Design review of a minibinder against a bacterial MarR family regulator

The target was a bacterial MarR family transcriptional regulator.

Target sequence: MTTNQLALENQLCFSLYRASRLVTRTYHDLLEKLNLTYPQYLVMLVLWEKEEVGMKELAARLDLDSGTLTPLIKRLTSLGLLTKSRDPQDERRAVLTLTPEGKKLREKAQSIPQEIYSICATEGVDLHQLKVELDRISEQLSG

Starting binder sequence: SSARRELELRAFDRALDYYIFDLGGYPYSRDDHRQAAALISEFYDRYLDGTLSFDRFNADEFTAGQGDDVRALFSAFFDPFLDYIARH

This is the structural model for those sequences.
Amino acid sequence: MTTNQLALENQLCFSLYRASRLVTRTYHDLLEKLNLTYPQYLVMLVLWEKEEVGMKELAARLDLDSGTLTPLIKRLTSLGLLTKSRDPQDERRAVLTLTPEGKKLREKAQSIPQEIYSICATEGVDLHQLKVELDRISEQLSG
Amino acid sequence: SSARRELELRAFDRALDYYIFDLGGYPYSRDDHRQAAALISEFYDRYLDGTLSFDRFNADEFTAGQGDDVRALFSAFFDPFLDYIARH
């Protein structure tokens, strides 16, 4: 059997791209009840852990360019889910704080992780181990 | 109206989602992304405060003076925004 290394079906990069896009679409349907897009949901996940976070830390946690966070934060602020203020010790630094409405939204989000797990569950696939392996690849490439 | 405003805000959210996930930041520079994100943010702010109307908005004028890559990044956001509104 001759393996064509350039055939699309043999490209790991395309498999990752396609899976990521399909999973994100699945989240889109689940997140409608929260009135959030997927990037907005990722921001909320960080704030649900810490209730307060700086912009630099948020960018690092999400592996997003800091430039893309600005319009996301403005949208979440307009939705009443967080507030943005200046660090009193360094006015160049923005601090994001979860509002009471943002805290309440966490309760509606409690079911989302299990819902996505159920949709993605496939016989013979260990989703936890898959996440571990993807995290290893991401760490290798970032560093 | 309220229905039109909801449509426009949903269009913004979907366009921003596309901008974040389908552009990925490369081959564009960090400075170009920062500038395009600033334009997207200004577009949103002016919409909220009523100084921008989608009926009269001209993306070429709005991005005038920006480099080609910054204008392309803004268009990558703005084209899906217009497409969503046109379909609804």

All structures were computer models, and all effects on binding were predicted from them rather than measured.

The first variant put F21S/D45F into the starting design, which served as the current lead. Binder F21, in helix 1, rested against target Y38 and P39, while D45, in helix 2, formed a salt bridge with target K74. In this variant, the binder's predicted hold on the target was weaker. No reliable bound structure emerged. Losing either the nonpolar contact or the charge pair could have been responsible.

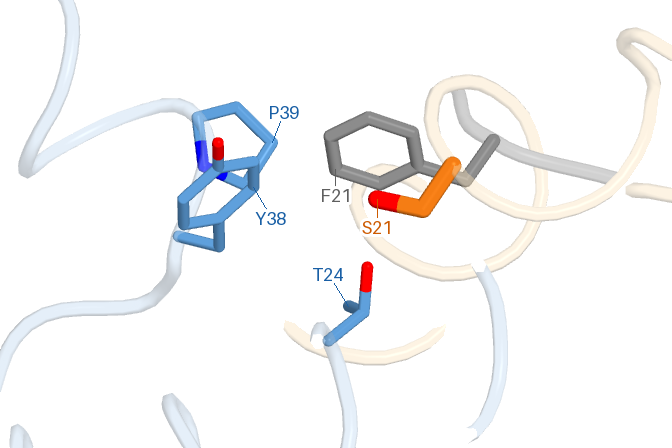
F21S is shown beside target T24, Y38 and P39, with the old side chain gray, the new one orange and target residues blue. These views use one predicted model apiece and draw its polar contacts as dashes; the text goes by what most predictions agree on, which may be fewer bonds.

Y28F/I40V/S41D changed a binder loop residue with no steady target contact and two residues in helix 2. I40 touched target P71, and S41 hydrogen-bonded to target K74. The binder bearing these mutations was predicted to underperform the current lead. Its placement was uncertain, so there was no evidence that the new aspartate paired with the lysine, and the shorter valine may have reached the proline less well.

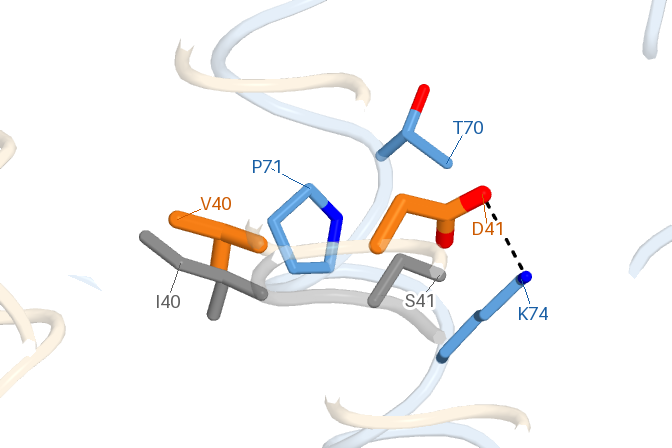
S41D and I40V are shown with target T70, P71 and K74.

D13S/L16F/R30F altered three interface residues. In helix 1, D13 formed a salt bridge with target R75 and a hydrogen bond with target Q40, and L16 lay against target P71 and L72. In helix 2, R30 paired with target D65. Judged against the current lead, the combination greatly diminished predicted binding. The complex could not be modelled with confidence. Removing charged partners while enlarging a packed side chain plausibly imposed several costs at once.

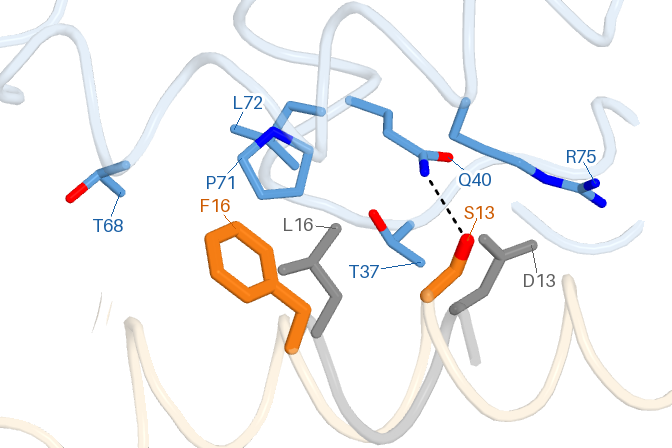
D13S and L16F are shown with target T37, Q40, P71, L72 and R75.

S41P alone replaced the helix 2 serine that hydrogen-bonded to target K74. For this binder, the mutation was predicted to hinder binding severely, and it left no dependable docking arrangement. Proline lacks both the serine hydroxyl and the backbone NH that helps hold a helix together, so it probably distorted helix 2 as well as removing the bond.

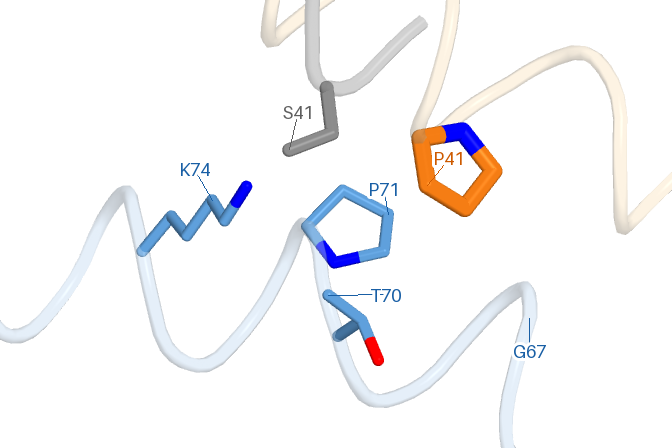
S41P is shown with target G67, T70, P71 and K74.

R10P/D17A fell in helix 1, where R10 had no lasting target contact and D17 touched target P39. In this variant, the modelled hold on the target was far weaker. The binding geometry was unresolved. A proline within a contact helix was a likely cause, although its effect could not be separated from that of trimming D17.

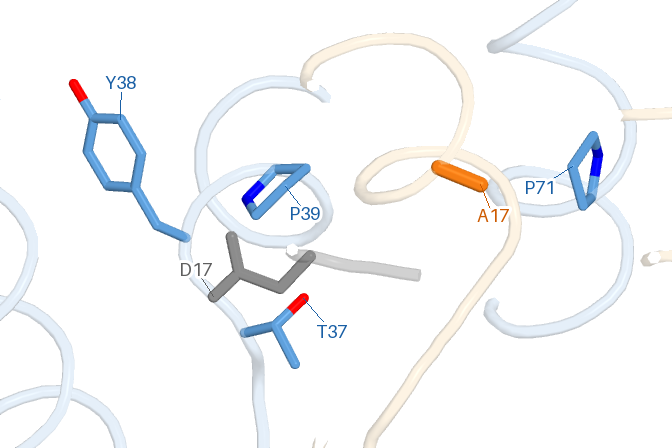
D17A is laid onto the earlier design's pose, beside target T37, Y38, P39 and P71.

L16F/G65N changed the helix 1 leucine that met target P71 and L72, along with a binder loop glycine that made no regular contact. The binder bearing this pair fell far below the current lead in predicted binding and could not be placed reliably. Both variants containing L16F had now fared badly, suggesting that the ring fitted poorly, though replacing glycine could also have strained the loop.

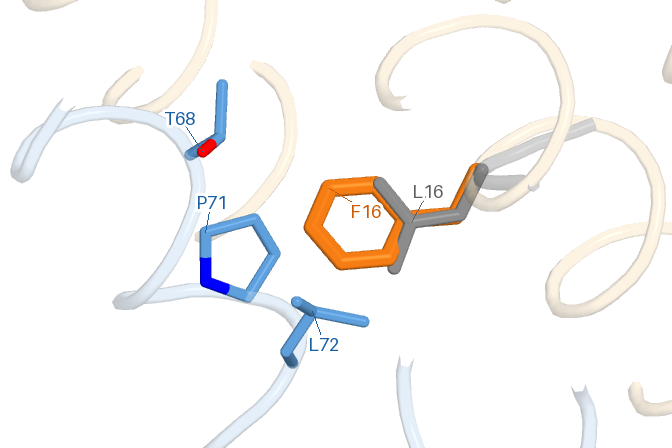
L16F is laid onto the earlier design's pose, beside target T68, P71 and L72.

R14Y/S41D/S75D replaced binder R14 in helix 1, which hydrogen-bonded to target H28, and S41, the partner of target K74. S75, in helix 4, had no steady partner on the target. Relative to the current lead, these mutations diminished computed binding. No trustworthy interface was available to explain why. S41D had appeared in two weaker variants, but never by itself.

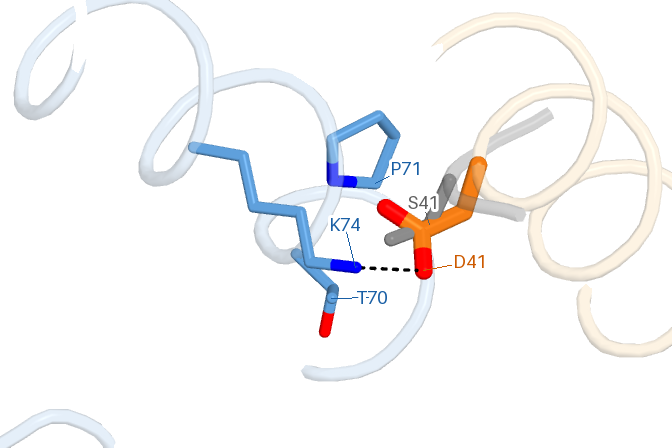
S41D is shown with target T70, P71 and K74.

F21M/A59V exchanged the helix 1 ring lying against target Y38 and P39 for methionine and enlarged a noncontacting alanine in helix 3. The pair was predicted to help binding greatly, and this variant became the current lead. M21 kept both target neighbors. Elsewhere, binder H33 gained packing and a hydrogen bond with target T68, while binder R30 lost its salt bridge to target D65. A flexible nonpolar chain may have let the helices settle better while supplying bulk that serine lacked, but A59V could also have contributed through the fold.

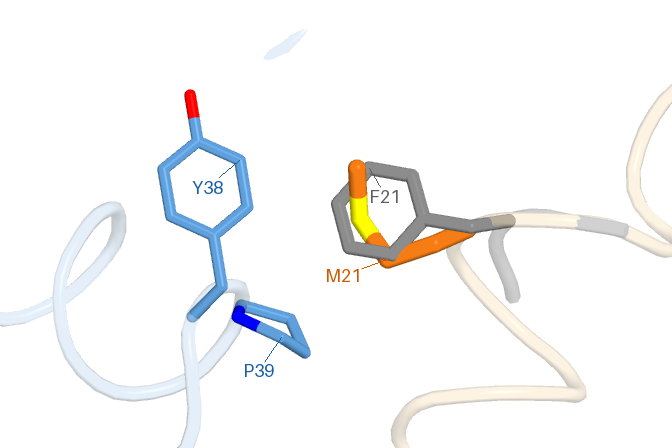
F21M is shown with target Y38 and P39.

L48V shortened a helix 2 residue that only grazed target S78. The binder bearing L48V outperformed the current lead in the predictions and replaced it. V48 made no persistent target contact, and binder Y44 lost its hydrogen bond to target S78. These contacts did not explain the gain.

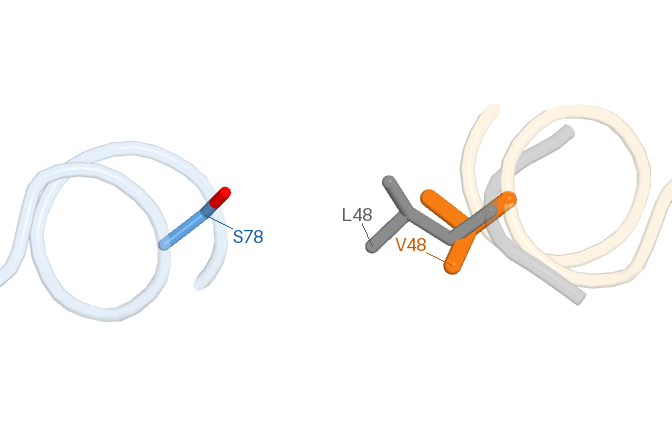
L48V is shown with target S78.

N58F put an aromatic ring at a binder loop position that did not engage the target. In this variant, the predicted hold on the target was weaker. F58 found no target partner either, so any cause was probably indirect, such as a change in the loop's preferred shape.

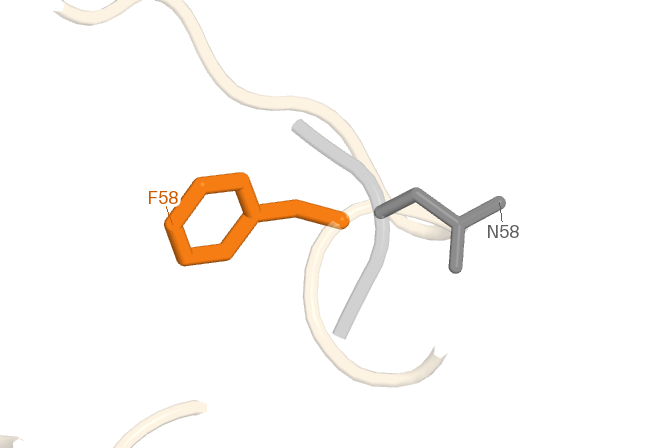
N58F is shown with no target residue close enough to draw.

D17E/P80A lengthened the helix 1 aspartate, which in the current lead touched target T37 and P39, and removed a noncontacting proline from helix 4. Judged against that lead, the pair improved predicted binding and was carried forward. E17 retained the old contacts, packed against and hydrogen-bonded to target H28, and formed a hydrogen bond with the backbone of target Y38. The extra methylene probably brought the carboxylate within reach of these donors. P80A may also have steadied helix 4.

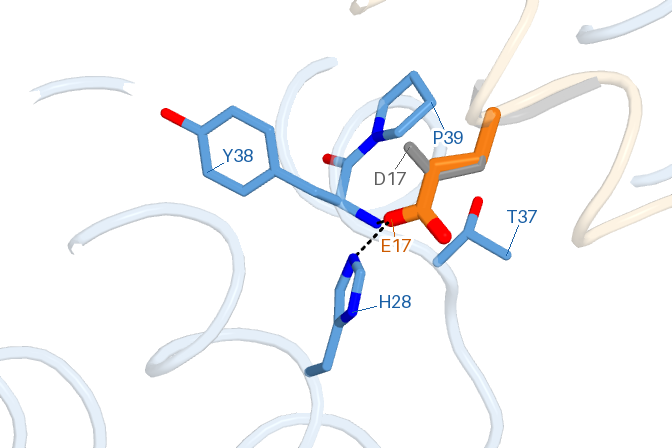
D17E is shown with target H28, T37, Y38 and P39.

I20F/R34H changed both contact helices. Binder I20 sat among target P39, L64, T68 and L72, and binder R34 formed a salt bridge with target D65. For this binder, the pair was expected to hinder binding. F20 kept the same neighbors, whereas H34 lost the bridge and touched target G67 instead. Binder M21, R30 and A37 gained contacts with target T24, the D63 backbone and P71, respectively. The lost charge pair may have outweighed these additions, since histidine is shorter than arginine and mostly neutral.

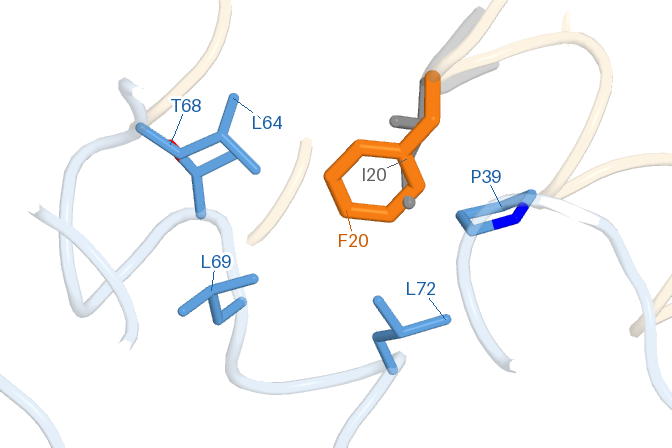
I20F is shown with target P39, L64, T68, L69 and L72.

L16I/R34Q/A37Y altered the binder leucine against target P71 and L72, the arginine paired with target D65, and a helix 2 alanine against target T68. In this variant, the computed hold on the target was far weaker. I16 kept its partners, and Y37 touched target G67 and T68, hydrogen-bonding to the latter. However, Q34 had no steady contact, and binder S41 no longer touched target P71. The missing salt bridge was again a plausible cost, and the bulky tyrosine may have displaced helix 2.

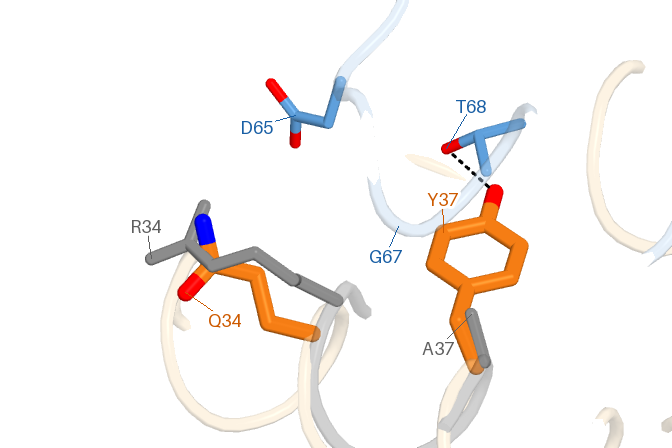
A37Y and R34Q are shown with target D65, G67 and T68.

L16K/A37E/I40R introduced charges at three nonpolar binder positions. L16 contacted target P71 and L72, A37 contacted target T68, and I40 just brushed target P71. The binder bearing these mutations was predicted to underperform the current lead by a wide margin. No convincing complex formed in the models. Burying charged groups against this largely nonpolar patch would probably strip away their water without providing compensating partners.

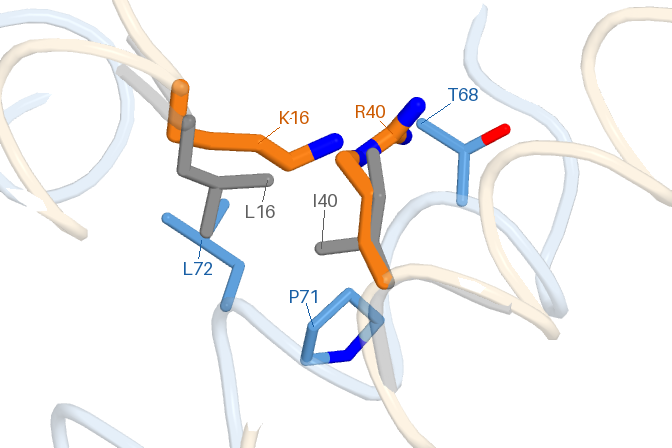
L16K and I40R are laid onto the earlier design's pose, beside target T68, P71 and L72.

S41M/Y44V replaced two hydroxyl-bearing residues in helix 2. S41 touched target P71 and hydrogen-bonded to target K74, while Y44 lay along target K74 and R75 and hydrogen-bonded to the arginine. Compared with the current lead, the pair sharply diminished modelled binding. M41 met target T70, P71 and K74 without a hydrogen bond, and V44 reached only the lysine. Binder D45 gained a salt bridge to target K74, which apparently could not offset the loss of the hydrogen bonds and the broad tyrosine ring.

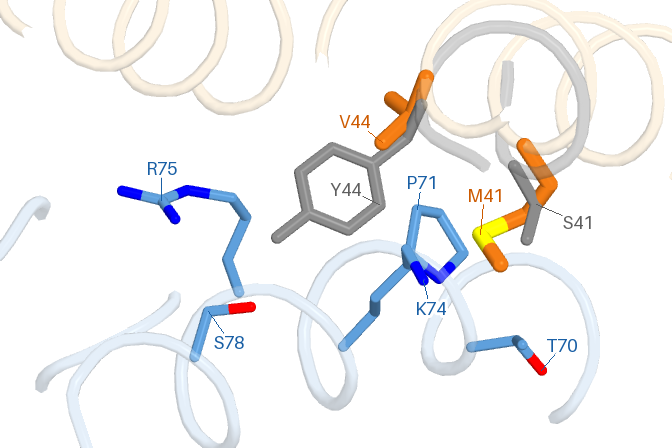
S41M and Y44V are shown with target T70, P71, K74, R75 and S78.

Y19F/I20Y/D79A changed the isoleucine seated among target P39, L64, T68 and L72, plus two binder residues without stable target contacts, Y19 in helix 1 and D79 in helix 4. The combination was predicted to help binding and became the current lead. Y20 preserved the packing and added hydrogen bonds to the backbone of target T68 and L72. Binder R30 bonded to the backbone of target D63, and binder R34 and A37 gained contacts with target G67 and P71, respectively. The tyrosine hydroxyl was a plausible source of the gain. The earlier phenylalanine was not a clean comparison, however, because each ring came with different companion mutations.

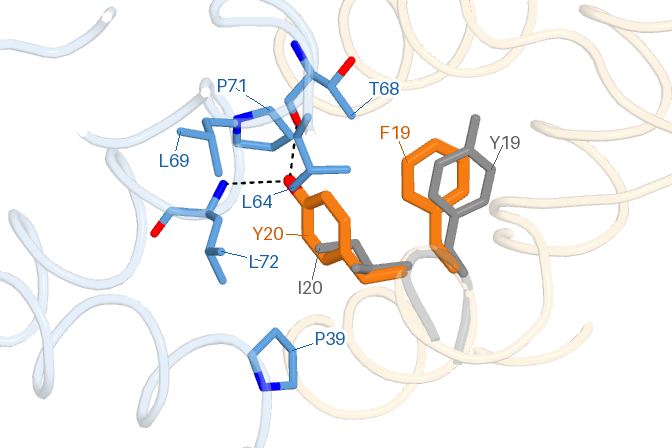
I20Y and Y19F are shown with target P39, L64, T68, L69, P71 and L72.

D13E/I40V/D45L lengthened the helix 1 aspartate that bonded to target Q40 and R75, shortened the helix 2 isoleucine against target P71, and replaced the aspartate paired with target K74. In this variant, the predicted hold on the target was far weaker. The bound arrangement was uncertain. Leucine could not sustain the salt bridge, and glutamate may have carried its charge too far, but neither mutation was tested alone, nor was I40V.

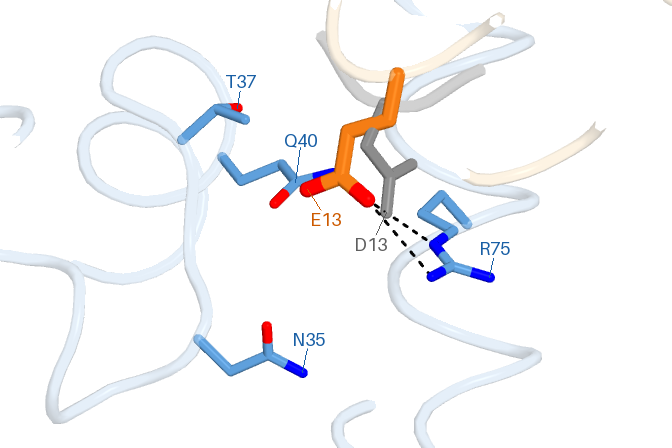
D13E is shown with target N35, T37, Q40 and R75.

The best design overall carried D17E/Y19F/I20Y/F21M/L48V/A59V/D79A/P80A. Its predicted binding was far better than that of the starting design, and its interface was modelled with confidence.

Final binder sequence: SSARRELELRAFDRALEYFYMDLGGYPYSRDDHRQAAALISEFYDRYVDGTLSFDRFNVDEFTAGQGDDVRALFSAFFAAFLDYIARH

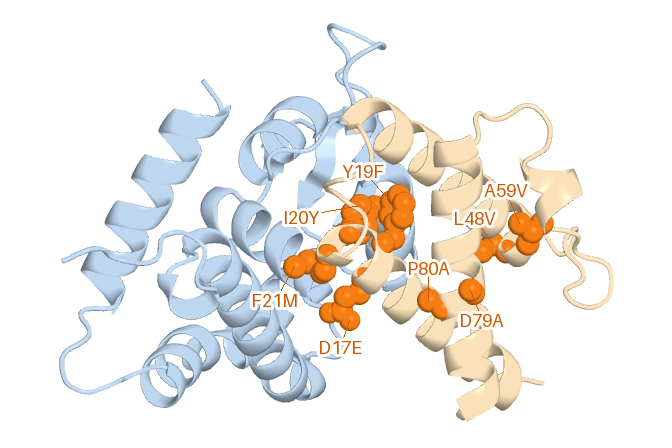
The final complex is shown with the target pale blue, the binder pale orange and side chains that differ from the start as orange spheres.

The predictions favored a binder that presented two helices with a nonpolar center and a charged rim. In the center, binder L16, A37 and I40 covered the patch formed by target T68, P71 and L72, and a flexible M21 met target Y38 and P39. Tyrosine at binder position 20 combined packing with hydrogen bonds to the target backbone, and glutamate at 17 reached the backbone of target Y38. The preferences at 17, 20 and 21 were all inferred from combined mutations.

At the rim, the predictions favored complementary charges: binder D13 and D45 facing target R75 and K74, binder R30 and R34 facing the acidic loop at target D63 and D65, and binder R14 facing target H28 and E32. Binder L9, F12 and Y44 supplied bulk around target R75, while the hydroxyls of binder S41 and Y44 provided hydrogen bonds along the stretch containing target K74, R75 and S78. The predictions argued against proline in either contact helix, most directly at binder position 41, and against phenylalanine at loop position 58. With less certainty about individual mutations, they also disfavored charges in the nonpolar center, aromatic rings at binder positions 16 and 37, and replacement of binder D13, R34, S41, Y44 or D45.